Target, an archaeal BrnT family toxin: MVNWNNLDLEFDKHAFKHGIKDYEIEQIFKGKIYKRKIYFNKELRYQVIGEVFGKLMMVIAVPLGNDRLNVFSARMAPEYKEIYDNKAK

Starting binder, a nanobody (VHH): QVQLQESGGGLVQPGGSLRLSCAASGLIIGTSSHSWYRQAPGKERELVATTSSSGKITQYADSVKGRFTISRDNAKNTVSLQMNSLKPEDTAVYYCNLVRYRPNRFRLYWGQGTQVTVSS

Predicted starting complex, target first:
Amino acid sequence: MVNWNNLDLEFDKHAFKHGIKDYEIEQIFKGKIYKRKIYFNKELRYQVIGEVFGKLMMVIAVPLGNDRLNVFSARMAPEYKEIYDNKAK
Amino acid sequence: QVQLQESGGGLVQPGGSLRLSCAASGLIIGTSSHSWYRQAPGKERELVATTSSSGKITQYADSVKGRFTISRDNAKNTVSLQMNSLKPEDTAVYYCNLVRYRPNRFRLYWGQGTQVTVSS
């Protein structure tokens, strides 16, 4: 499966449409995260919630194999506060 | 393939000093950012020190400012953390982190960690 300690991350062209910057996404993956598998049209994706400078953010990522993820979208996600506080590792 | 190997941890008395090293293989470190993180049992992993790929931007956690110094030696392909005036609160596993940047892409690397224990 994915080795979360050795990720290779690339960005889809739409990853930044909600104003989240590449360095913010980097900080998400270096910090404490809540992550889960989700399926869209039977295709696996990862939902990743992290906190950057006191703000919660969500990334949707598509696994490409070999610990490579395509960051499909990133946005602010304050609605995930309770789940993040209770389950993020 | 890139590997990071930390060394220099150990047991030291309060007030003592240690120097951690992180040796990189499979990568020339001059184009990467480097950080040291630490994690005590039951605690979140926290940033200790970071230095940019150019070395011009260096930041420290408030708890270690004035006591710890991150440095880079491109000729030896290593990054070091000099830790002076050590306190029991500095007890943790220390991890080397490296981020390699490429256009529209980055890769995270972590070492296996080295234990630092500050105790009488």

The site comprised an N-terminal stretch of the target, N5 to F11, the helix bearing E26, F29 and K30, and the nearby K32 and R68. The binder's CDR3 ran along the target's strand, pairing backbones through N104, F106 and L108, while framework residues met N5, K30 and K32. Numbering is sequential along each chain, with no antibody scheme applied.

All structures and effects here are computational: a prediction, with no laboratory assay, determined how each mutant was labelled. Each mutant was compared with the parent sequence, the best design up to that point, and mutations always refer to the binder.

R107P was predicted to be strongly deleterious. R107 had hydrogen-bonded to the target's N6, touched L7 and formed a salt bridge with D8, and the mutant could not be placed reliably. Proline lacks a backbone NH and restricts the chain, so it may have distorted the paired segment.

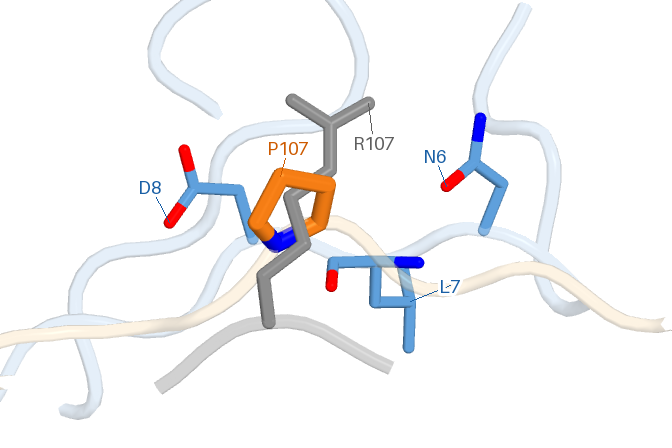
R107P overlaid on the parent's pose near target N6, L7 and D8, with the old side chain gray, the new one orange and target residues blue. Each close-up shows one of several predicted models, with close polar atoms joined by dashes; the discussion ignores those that don't recur across predictions.

F106L+L108R also had a strongly deleterious predicted effect. F106 had rested against the target's L9, F11 and E26, and L108 against F29 and K30; the new pose was uncertain. Shrinking one hydrophobic side chain and putting a positive charge beside K30 could each have contributed.

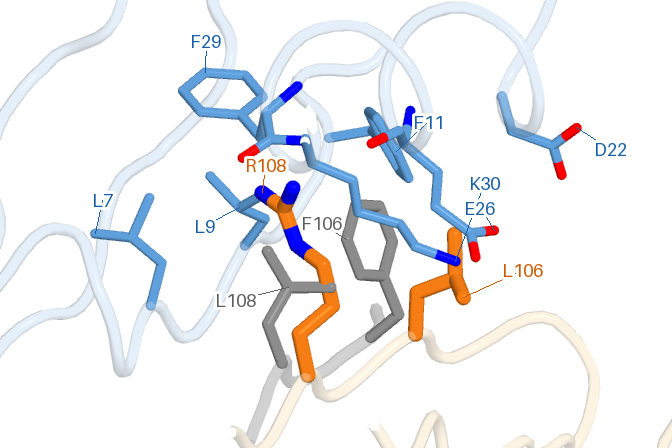
F106L+L108R overlaid on the parent's pose, with target L9, F11, E26, F29 and K30.

R107N was predicted to be beneficial and became the parent sequence. Asparagine still touched the target's D8 but gave up the salt bridge and the contacts with N6 and L7. Those losses do not explain the gain, although they suggest that arginine's charge was dispensable here.

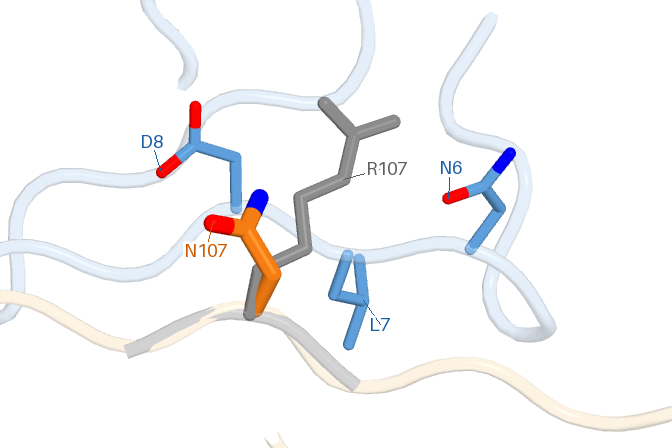
R107N beside target N6, L7 and D8.

For L108F, the prediction was strongly deleterious. Leucine had paired with the backbone of the target's L7 and lain against F29 and K30, whereas the mutant had no dependable pose. The larger ring may have been hard to accommodate in this parent.

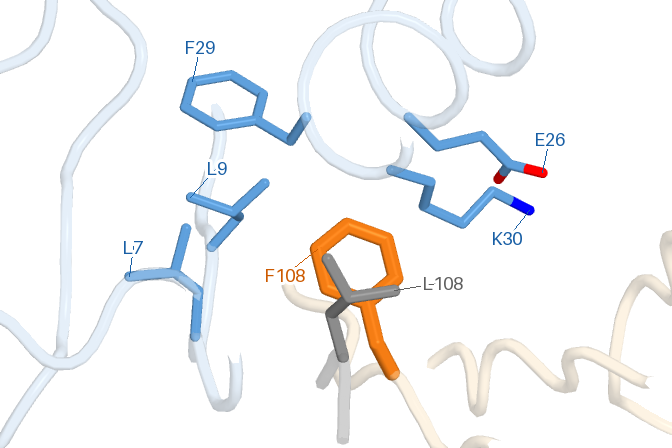
L108F among target L7, L9, E26, F29 and K30.

S33D+V99T+L108F was predicted to be beneficial, and all three mutations were carried forward. F108 kept the backbone pairing and lay against the target's L7 as well as F29 and K30. Valine 99 had touched E26 and K30; threonine, similar in size but bearing a hydroxyl, stayed against K30 and hydrogen-bonded to it. Position 33, in CDR1, had no consistent target contact before or after, and the binder's Y37 lost contact with K30. Since L108F alone had been deleterious, its effect evidently depended on one or both companions, whose contributions were not separated.

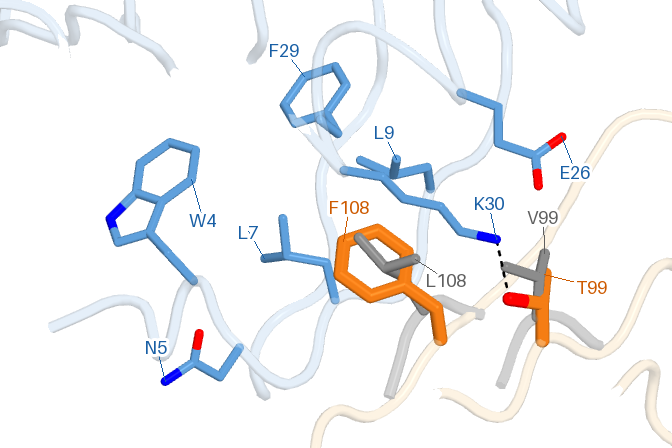
V99T and L108F with target L7, E26, F29 and K30.

N104V proved strongly deleterious in the prediction. Besides pairing backbones with the target's F11, N104 had hydrogen-bonded to that residue's main chain through its side chain. Valine cannot make this bond, which may be why no reliable pose emerged.

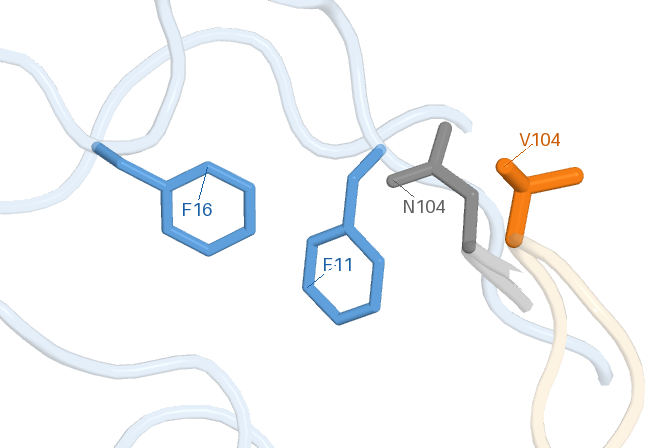
N104V near target F11 and F16.

T99D was predicted to be deleterious. Aspartate replaced the hydrogen bond to the target's K30 with a salt bridge, and the binder's N97 and F106 gained contacts with K30, as did N107 through a hydrogen bond with D8. However, the binder's Y101 lost its hydrogen bond to E26, and R102 lost a salt bridge it had formed with D8. A carboxylate so near the acidic E26 may have unsettled the loop.

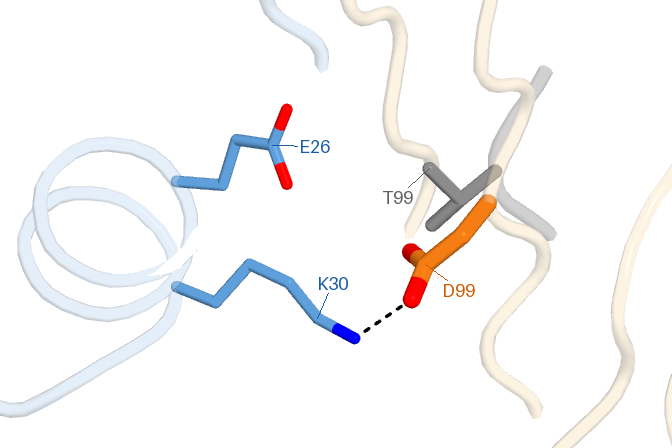
T99D beside target E26 and K30.

N104M+F106V+Y109N had a strongly deleterious predicted effect. Backbone pairing persisted, and M104 reached the target's K13 and F16, but the side-chain hydrogen bond to F11 was gone. V106 retained L9 and F11 without reaching E26, while N109 hydrogen-bonded to N6 where tyrosine had rested against it. Elsewhere, the binder's N107 and F108 gained contacts with L7 and L9, respectively, and the R102 salt bridge disappeared. The new contacts apparently did not offset the losses, though no single mutation could be blamed.

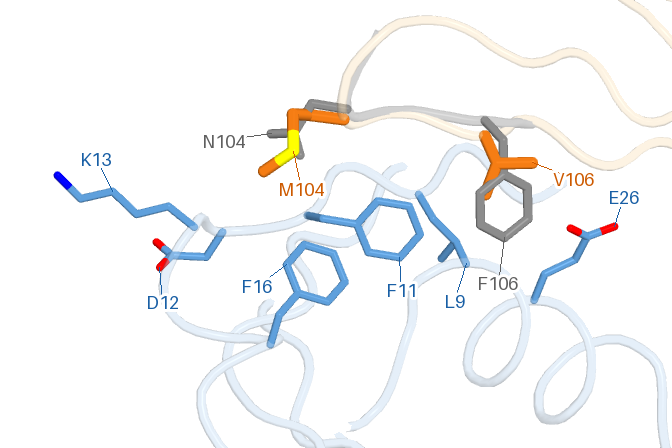
N104M and F106V with target L9, F11, K13, F16 and E26.

The model rated R105Y strongly deleterious. Arginine had formed a salt bridge with the target's D8 and lain along E10 and R68; with tyrosine, the complex was uncertain. A positive charge near two acidic residues probably outweighed any repulsion from R68.

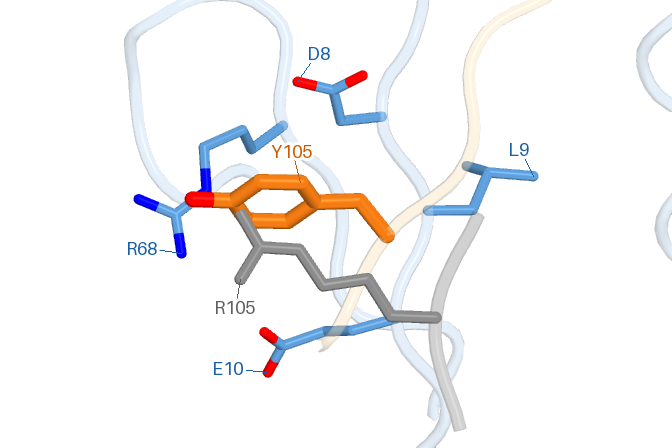
R105Y with target D8, E10 and R68.

Y101A was likewise predicted to be strongly deleterious. Tyrosine had both leaned on the target's E26 and hydrogen-bonded to it, whereas alanine made no lasting contact. The binder's R105 also lost touch with R68, suggesting that the effect spread along the loop.

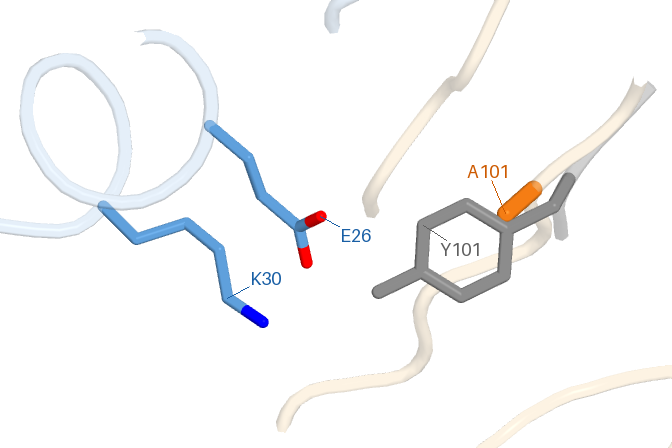
Y101A near target E26 and K30.

R105K+F106Y+F108Q was strongly deleterious as modelled. The parent's residues had engaged the target's D8, the L9/F11 patch and the L7/F29 patch, respectively, and the mutant's placement was unreliable. Lysine preserved the charge, but the other two mutations brought polar groups to largely hydrophobic surfaces, a plausible though unisolated cause.

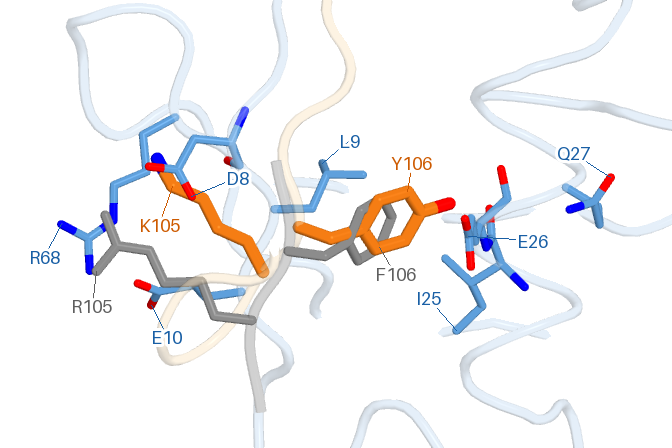
R105K and F106Y overlaid on the parent's pose, with target D8, L9, E10, E26 and R68.

For Y101N, the predicted effect was strongly deleterious. Asparagine only grazed the target's E26, and contacts from the binder's T99 to K30 and R105 to R68 weakened or vanished. Together with Y101A, this suggested that polarity was insufficient without tyrosine's reach and ring.

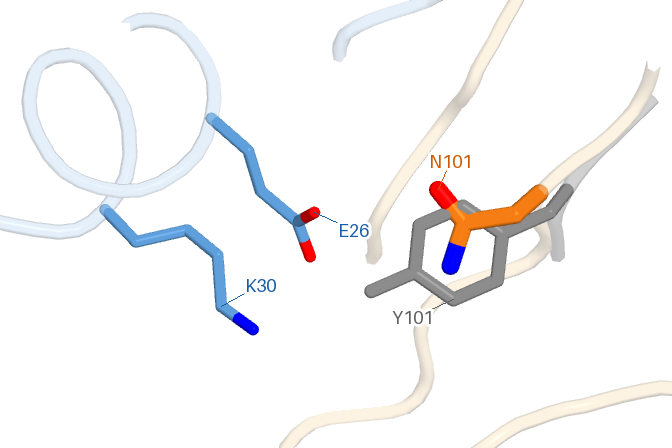
Y101N near target E26 and K30.

T99Y+F108L+Y109S was predicted to be strongly deleterious. No trustworthy pose remained to compare with the parent's contacts at the target's K30, L7, F29 and N6. Leucine had served at position 108 earlier, so crowding at 99 or loss of the ring at 109 seemed likelier causes, but neither was tested alone.

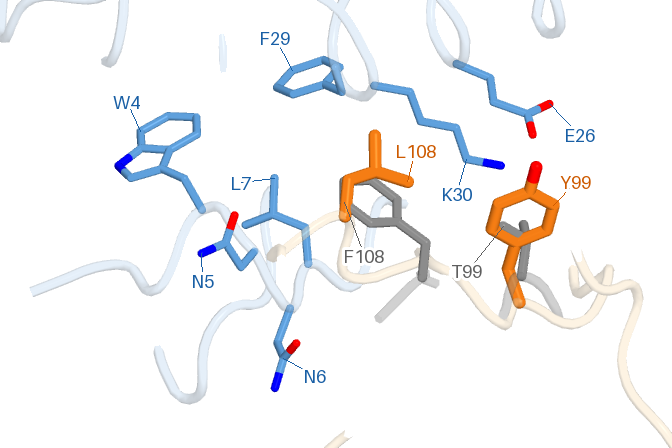
T99Y and F108L overlaid on the parent's pose, with target L7, E26, F29 and K30.

N97W+N107H+F108I also came out strongly deleterious in the prediction. N97 had only brushed the target's K30, N107 had touched D8, and F108 had covered L7, F29 and K30. Added bulk at 97 or the branched isoleucine at 108 may have fitted poorly, but the uncertain pose left the cause open.

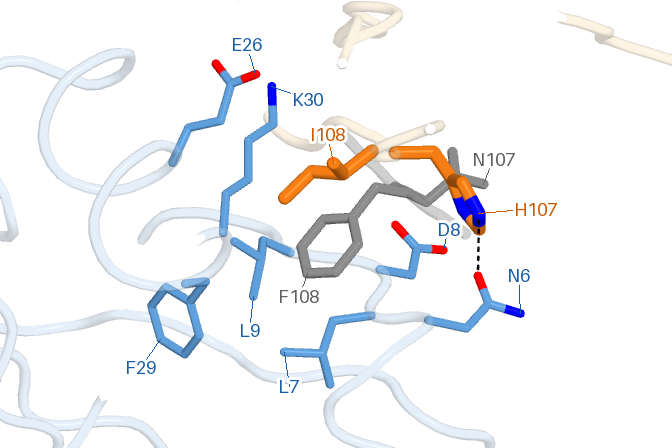
N107H and F108I with target L7, D8, F29 and K30.

F108G was predicted to be strongly deleterious. Glycine removed the entire side chain facing the target's L7, F29 and K30, and the binder was no longer placed with confidence. Lost hydrophobic contact and a more flexible backbone were both plausible reasons.

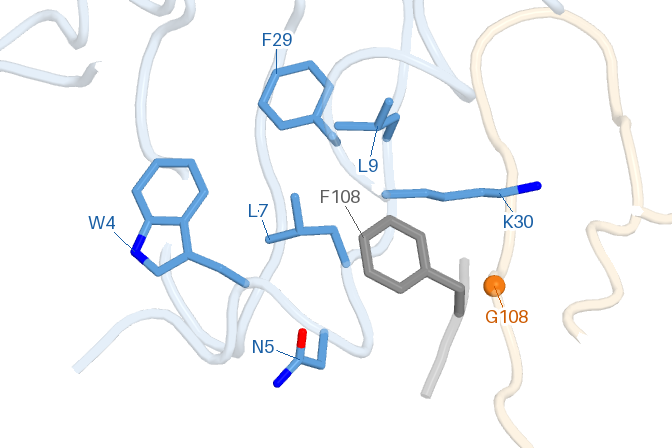
F108G among target L7, L9, F29 and K30.

N97V+N104W+F106W gave a strongly deleterious prediction. The mutant, whose pose was unresolved, lacked the asparagine that had bonded to the target's F11 and carried a larger ring where F106 had met L9, F11 and E26. Either change could have mattered, as could replacing N97 at the edge of K30.

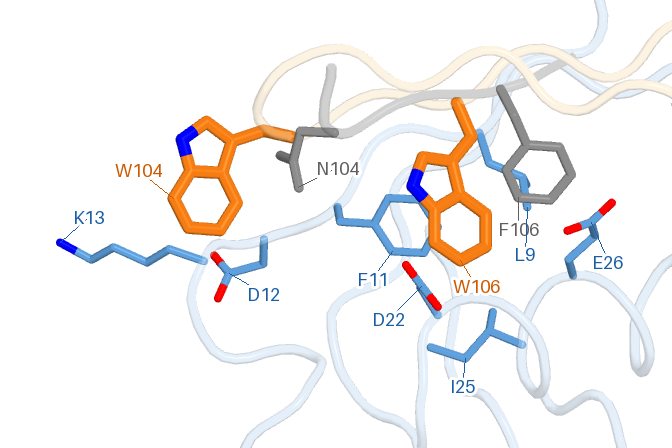
N104W and F106W with target L9, F11, K13 and E26.

S52P+Y109W was predicted to be beneficial and became the parent sequence. Tryptophan lay against the target's N6, as tyrosine had, and the binder's N107 gained a hydrogen bond to D8. Position 52, in CDR2, made no persistent target contact with either residue. The broader ring may have helped, but an indirect effect of proline could not be excluded.

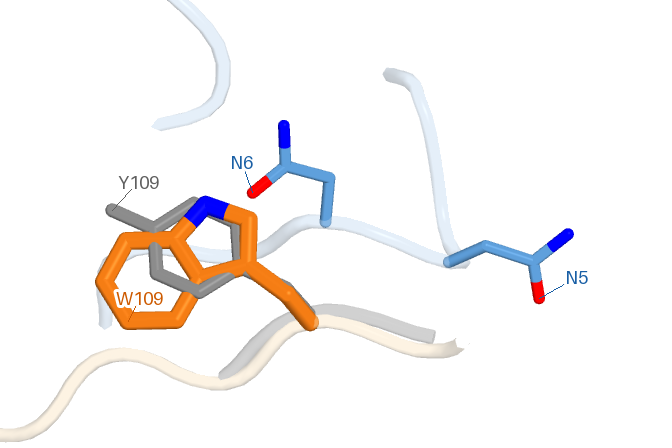
Y109W beside target N5 and N6.

This last mutant was the best design overall, predicted to be far better than the start and with a confidently modelled interface. It carried S33D+S52P+V99T+R107N+L108F+Y109W.

Final binder: QVQLQESGGGLVQPGGSLRLSCAASGLIIGTSDHSWYRQAPGKERELVATTPSSGKITQYADSVKGRFTISRDNAKNTVSLQMNSLKPEDTAVYYCNLTRYRPNRFNFWWGQGTQVTVSS

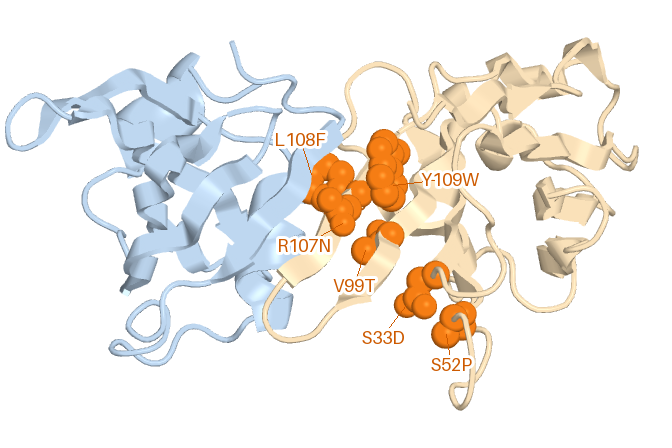
The whole final complex, with the target pale blue, the binder pale orange and side chains that differ from the start shown as orange spheres.

Overall, the predictions favored a CDR3 that extended the target's sheet, with binder positions 104, 106, 108 and framework W110 paired to the backbone of F11, L9, L7 and N5. They favored asparagine at 104 for its additional bond to F11, phenylalanine at 106 against L9 and F11, and a hydrophobic residue at 108 against F29 and K30, with phenylalanine beneficial only alongside S33D+V99T. On the helix, they favored tyrosine at 101 for E26 and a small, uncharged residue such as threonine at 99 for K30. Around D8, the preferred arrangement was arginine at 102 and 105 with neutral asparagine at 107, while an aromatic residue at 109 covered N6 and framework E44 formed a salt bridge with K32. The predictions argued against proline in the paired segment, shortening 101 or 108, hydrophobic replacements at 104, removing the charge at 105, and aspartate at 99 despite its salt bridge. Polar residues at 106 or 108 also fared poorly, although they were tested only in combination.